The target is the putative ribosomal N-acetyltransferase YdaF from Gammaproteobacteria.

Target sequence: MSVEISLLSVSDVTELLAFELENRGWFEQFVEPRGDDFYTPDSVKAQILEFLLLHRCGEMYPMLIRDQHGNICGRINIHRINREKKSGELGYRVGQSFVSKGIASQAVEKFMAFLASESALDSVTAYVLTGNTGSEKVLQKNGFNKVDNIINYSSLHGELRDAVKYVRGLI

Starting nanobody, numbered sequentially along the chain: QVQLQESGGGLVEAGGSLRLSCLGSGLLSKFAVSGWFRQAPGKEREFVASIIVKGGRTNYADSVKGRFTISRDNAKNTVYLQMSSLKPEDTAVYYCAGLTENGEVVWGQGTQVTVSS

Backbone model:
């Protein structure tokens, strides 16, 4: 199975909404819920437009992951770009039916290659909540190194959660 | 054809406040997203804040979160940036911008904000 990575587009609203709805329960196991208001065409479109403004201004790379048939498998992005340090923060999510099929690892691999050739970034950071061993393995396979433990990084289901900070160079 | 004009810049002491205004020659509701950006001397232009026209959702750069507020007034056809607890590091030319649904970005001419220590 091969993957392709492409920039988010307003033409993706309907398909992206369906993907997010279909995987809502799965994602909410690992990230704070977005709330019911997000799951409408208007809210998804608003997010796409916001991300495209950020992209046009050099602040974000908001990408989709698609399989060989063109189906959305997930999302992968760089945000929180620091131009002085030439660094950005990686985030991704993969649909439940695509887990453990190498999709996340391939997407991260292709994205790192894309960033190395098409961006001014020198390094990429990522944060993984403690206990998410799948994401840690994906990052480790892609040359990320553990550099810190962050206490009370975020809230999940009313409980503060720790995270592990990872870093990878692009040069 | 919408044109954007910023105003409200000036010299202010650290810890002070300013409100920037962005007036459109056409309806600002024609933008899908409105935003503020800034450029300090010798640096690249950076994102400050954005507001989605439909629904009013806002977003902020980490460096200004909790100190700056973006808002809209449709009756006055104006987007605002309320700045408080200003720091010398906030010194920059501030630009208003809008993204049309066609994917085009429209920029204003910029207004200078200078924060003295």

All structures and outcomes here are computed from models of the binding interface, not measured.

Q: How does G103L, in the binder's CDR3, compare with the starting design?

A: It ranks better and becomes the baseline. Leucine keeps glycine's backbone hydrogen bond to target R56, while salt bridges from binder E44 to target R83 and binder E101 to target K45 disappear. These contacts do not explain the gain.

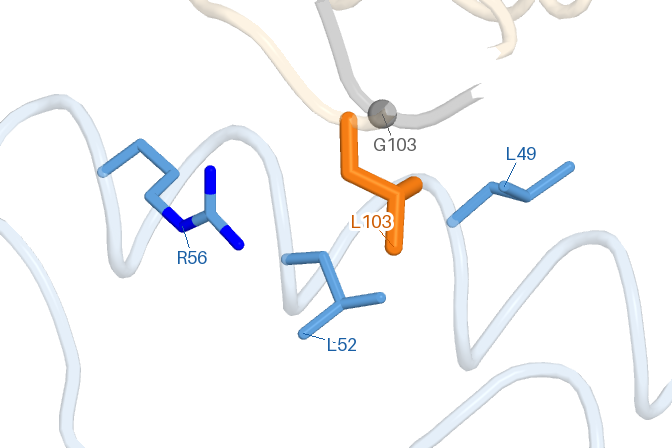
G103L near target L49, L52 and R56, with the old side chain gray, the new one orange and target residues blue. Throughout, dashed lines are the polar contacts of just the one model drawn; the discussion ignores those that don't recur across predictions.

Q: What follows from combining G35F in CDR1, S50K in CDR2 and V105W in CDR3?

A: The mutant ranks far worse and is dropped. In the baseline, binder G35 and S50 only graze target L53 and E50 respectively, and binder V105 rests against target R56. The mutant cannot be placed reliably. Crowding is plausible, since every substitution adds bulk, but none can be singled out.

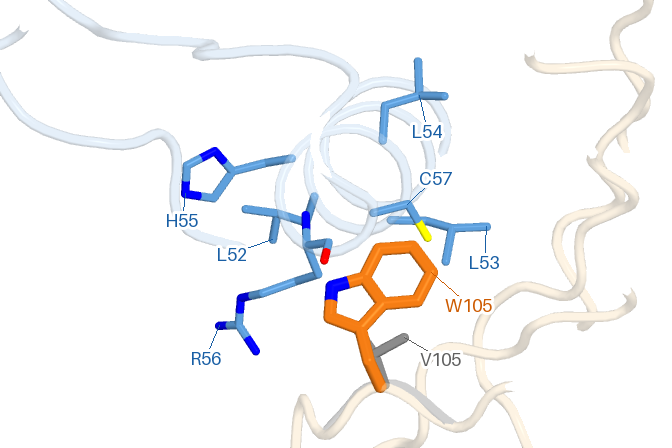
V105W overlaid on the baseline pose, near target L53, R56 and C57.

Q: What does V33L in CDR1 do alone?

A: It ranks far worse, so valine stays. The side chain trades target L53 for E50, a charged and presumably poorer partner for leucine. Binder V105 picks up target L53, while binder L99 loses target L52.

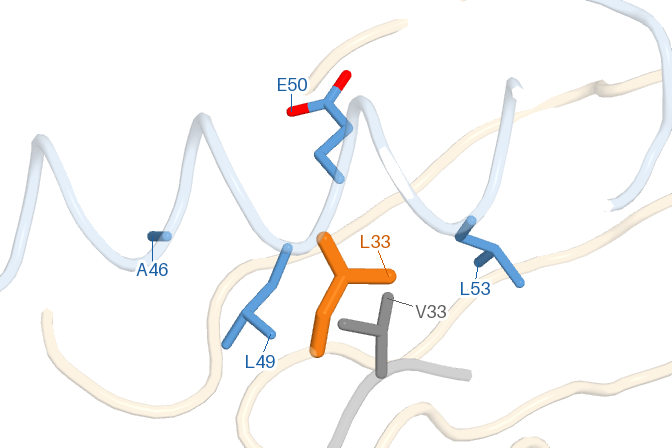
V33L beside target A46, L49, E50 and L53.

Q: How does the neighbouring substitution A32L fare?

A: This mutant ranks better and is carried forward. Both side chains touch target L49, but leucine may cover that hydrophobic helix residue more fully. Binder L99 also reaches target R56, and framework E44 gains a hydrogen bond to the backbone of target E84, despite their like charges.

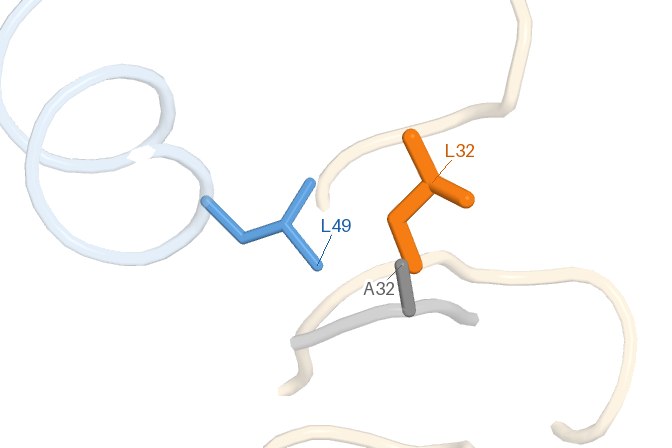
A32L next to target L49.

Q: With binder L32 in place, what is the effect of V33L?

A: The design ranks worse, and the baseline stands. This time leucine keeps valine's contacts with target L49 and L53 while adding E50. However, binder L99 again loses target L52, and binder E44 loses its new hydrogen bond. The extra packing apparently does not repay the disturbance.

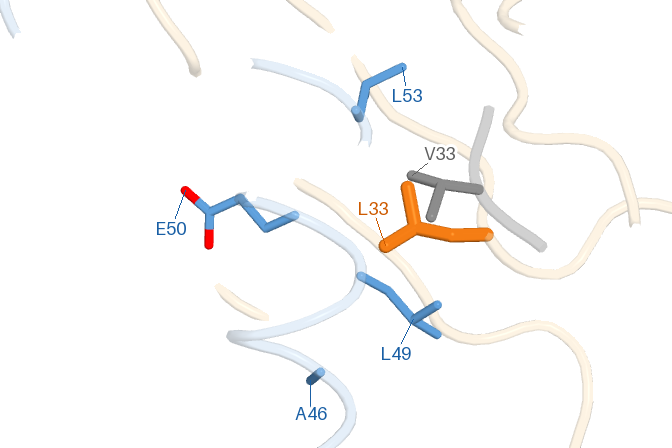
V33L among target A46, L49, E50 and L53.

Q: What if V33L comes with L28F in CDR1 and I52A in CDR2?

A: Together they rank better, and all are kept. Binder L33 touches target L49, E50 and L53, while position 28 still has no lasting target contact. Binder A52 keeps target A46 but gives up L49. Shrinking residue 52 may make room for leucine at 33, though this mutant cannot separate their contributions.

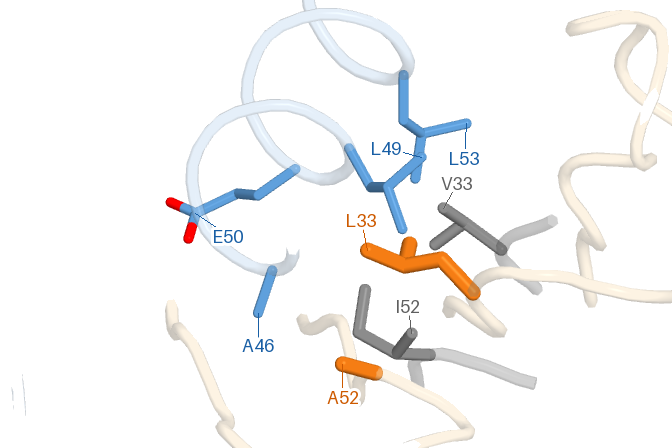
V33L and I52A with target A46, L49, E50 and L53.

Q: How do S50A in CDR2 and L99F and L103I in CDR3 perform together?

A: They rank far worse and are discarded. In the baseline, binder S50 brushes target E50, and binder L99 and L103 lie against target L49 and L52 respectively. The replacements are all hydrophobic, yet no dependable binding arrangement emerges. Side-chain shape may matter, but the cause is unresolved.

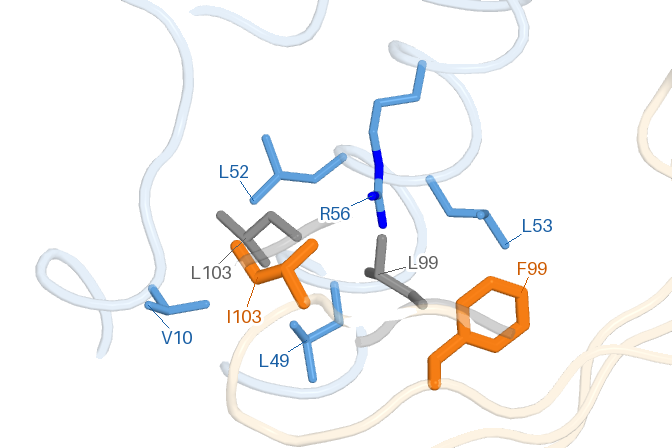
L103I and L99F near target L49, L52, L53 and R56.

Q: What happens with R57V in CDR2?

A: It ranks better, giving a new baseline. Arginine packed against target A46, whereas valine lies along D42, S43 and A46. A compact, branched side chain seems to fit this helix surface more closely. Framework packing against target N82 and E50 also appears, although binder D62 loses a salt bridge to target R80.

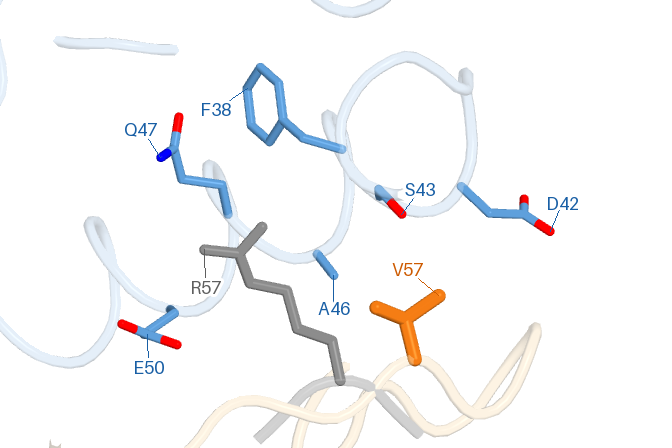
R57V alongside target D42, S43 and A46.

Q: What comes of L33M, V57L and L99V, one in each CDR?

A: The result ranks far worse and is set aside. In the baseline, binder L33 and L99 share target L49 and L53, and binder V57 covers target D42, S43 and A46. The mutant has no trustworthy placement, suggesting that even conservative changes in length and branching can jointly spoil the fit.

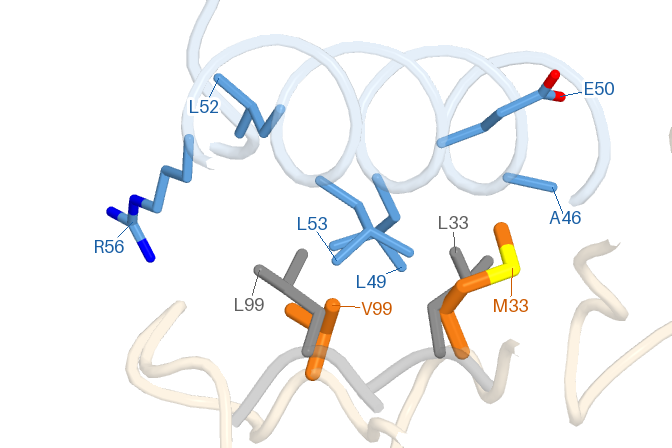
L33M and L99V near target L49, E50 and L53.

Q: How does S50R fare alongside the CDR3 substitutions L103Q and V105Q?

A: This combination ranks far worse, leaving the baseline unchanged. There, binder S50 hydrogen-bonds to target E50, binder L103 touches target L52, and binder V105 meets target L53 and R56. Polar glutamines may suit those target leucines poorly, but the mutant's position is too uncertain to tell.

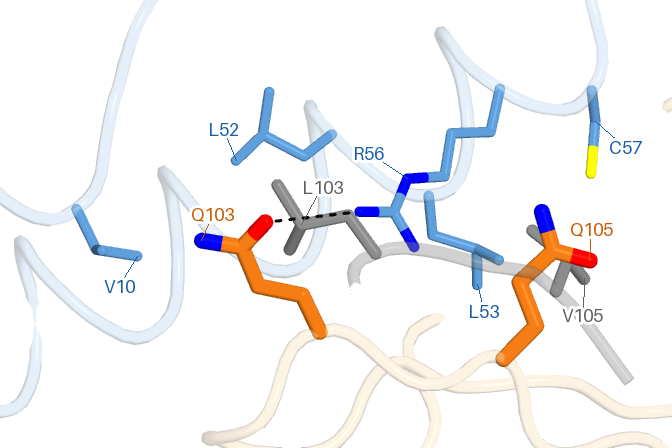
L103Q and V105Q beside target L52, L53, R56 and C57.

Q: And S50R by itself?

A: It ranks far worse, so serine remains. Arginine replaces the hydrogen bond to target E50 with a salt bridge and reaches target A46, but binder L33 loses target L53. The charge pairing probably comes at the expense of nearby hydrophobic packing.

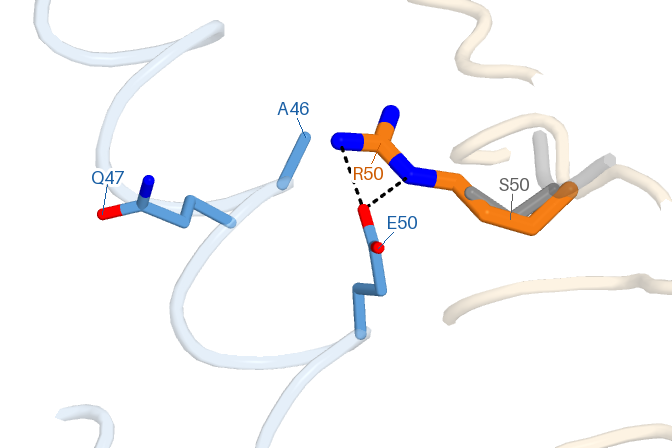
S50R with target A46, Q47 and E50.

Q: What does E104D in CDR3 change?

A: The mutant ranks about the same and is not adopted. Glutamate only skims target R56, while the shorter aspartate forms a salt bridge with it. That pairing may gain little over leaving both charges in water.

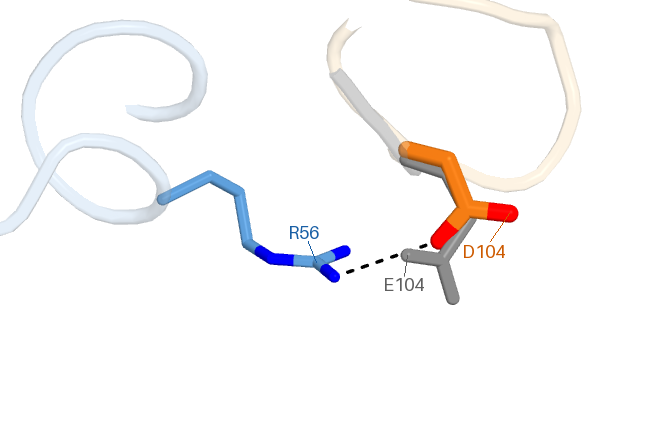
E104D next to target R56.

Q: What results from A52W and G55H in CDR2, plus E104Q?

A: The design ranks far worse and is rejected. Residue 52 leaves target A46 for K45 and L49, residue 55 loses its faint touch on target D42, and residue 104 still just grazes target R56. The binder shifts, and its V57, L99 and L103 all lose packing. Tryptophan's bulk is a possible cause, though it is not tested alone.

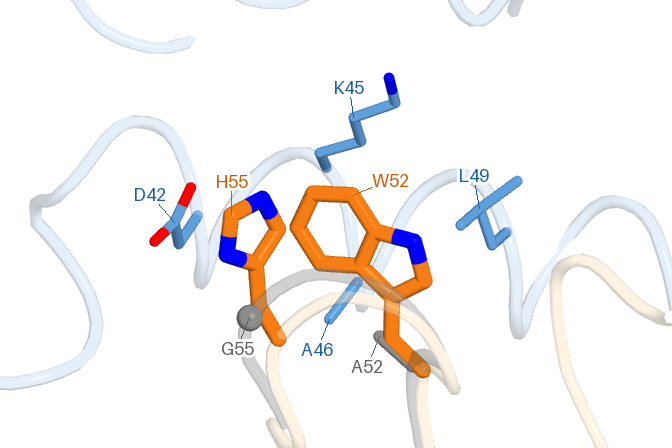
A52W and G55H near target D42, K45, A46 and L49.

Q: How does CDR2 respond to S50N, A52F and N59Y?

A: The mutant ranks far worse, and none is kept. In the baseline, binder S50 and N59 hydrogen-bond to target E50, and binder A52 sits against target A46. Larger residues may disrupt this close arrangement, but there is no reliable model of their contacts.

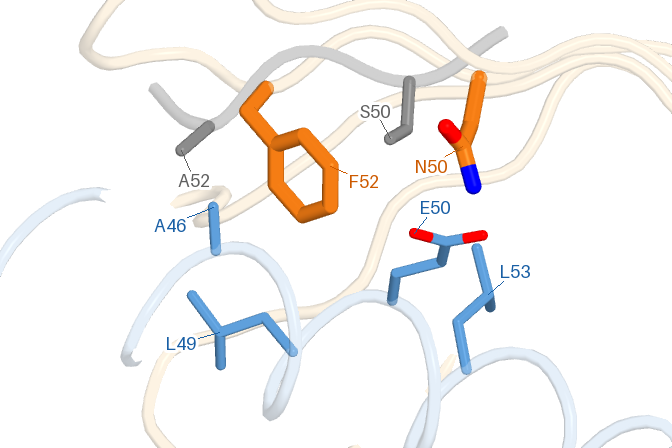
A52F and S50N beside target A46, L49, E50 and L53.

Q: What about L33N, S50P and L99F, spread across the CDRs?

A: They rank far worse, and the baseline holds. Binder N33 hydrogen-bonds to the backbone of target A46 but gives up packing against target E50 and L53. Proline touches target E50 without serine's hydrogen bond, and binder F99 moves from target L49 toward L52 and R56. CDR2 also loses packing, so the damage may be distributed.

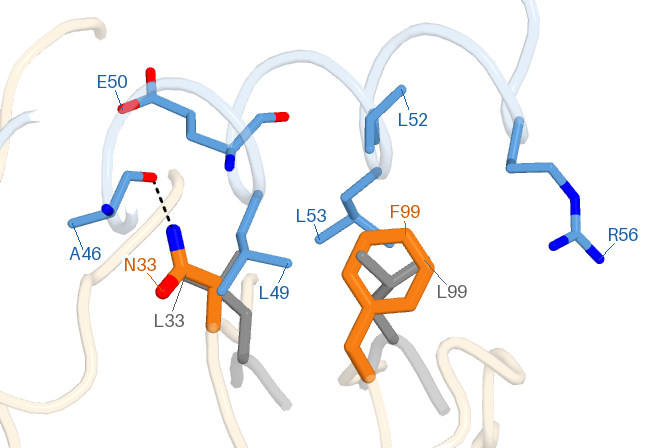
L99F and L33N among target A46, L49, L52, L53 and R56.

Q: What is the effect of S34I in CDR1, G55S in CDR2 and E104D in CDR3?

A: This set ranks better and becomes the baseline. Binder S55 settles against target D42, which glycine hardly reached, and binder D104 forms its salt bridge with target R56. Position 34 has no persistent target contact either way. Since E104D alone changed little, the gain probably involves S34I, G55S or the combination.

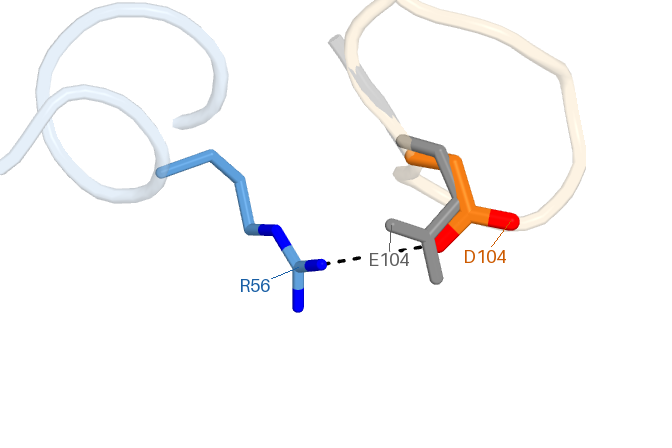
E104D beside target R56.

Q: How does D104Y in CDR3 compare?

A: It ranks about the same, and aspartate stays. Tyrosine loses the salt bridge to target R56 and finds no stable replacement contact, again suggesting that this bridge contributes little.

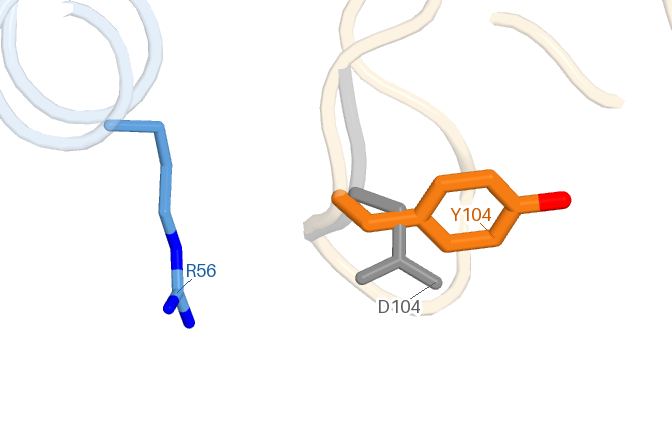
D104Y near target R56.

The best design ranks far better than the start and has a confidently predicted interface. It carries L28F, A32L, V33L, S34I, I52A, G55S, R57V, G103L and E104D.

Final sequence: QVQLQESGGGLVEAGGSLRLSCLGSGLFSKFLLIGWFRQAPGKEREFVASIAVKSGVTNYADSVKGRFTISRDNAKNTVYLQMSSLKPEDTAVYYCAGLTENLDVVWGQGTQVTVSS

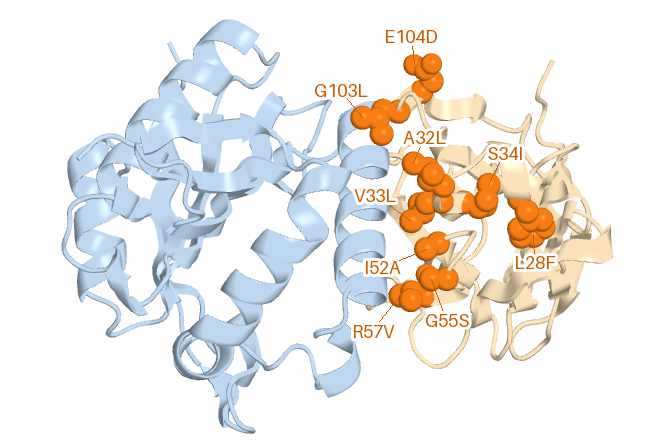
The whole final complex, with the target pale blue, the binder pale orange and side chains that differ from the start as orange spheres.

The predictions favor a closely fitted hydrophobic surface along the target's helical stretch from D42 to C57. Binder leucines at 32, 33 and 99 cover the patch around target L49 and L53, although L33 is favored only once A52 and F28 accompany it. Compact binder residues A52, S55 and V57 suit the region of target D42, S43 and A46, while binder S50 and N59 supply hydrogen bonds to target E50. Binder L103 and V105 meet target R56, framework F37, F47 and W107 extend the packing, and framework E44 and R45 pair with target R83 and E59.

The predictions disfavor arginine at binder position 50, as well as combinations that put aromatics at 52 or 99 or polar residues at 33, 103 and 105. An added salt bridge alone earns no better ranking here, so preserving the packing comes first.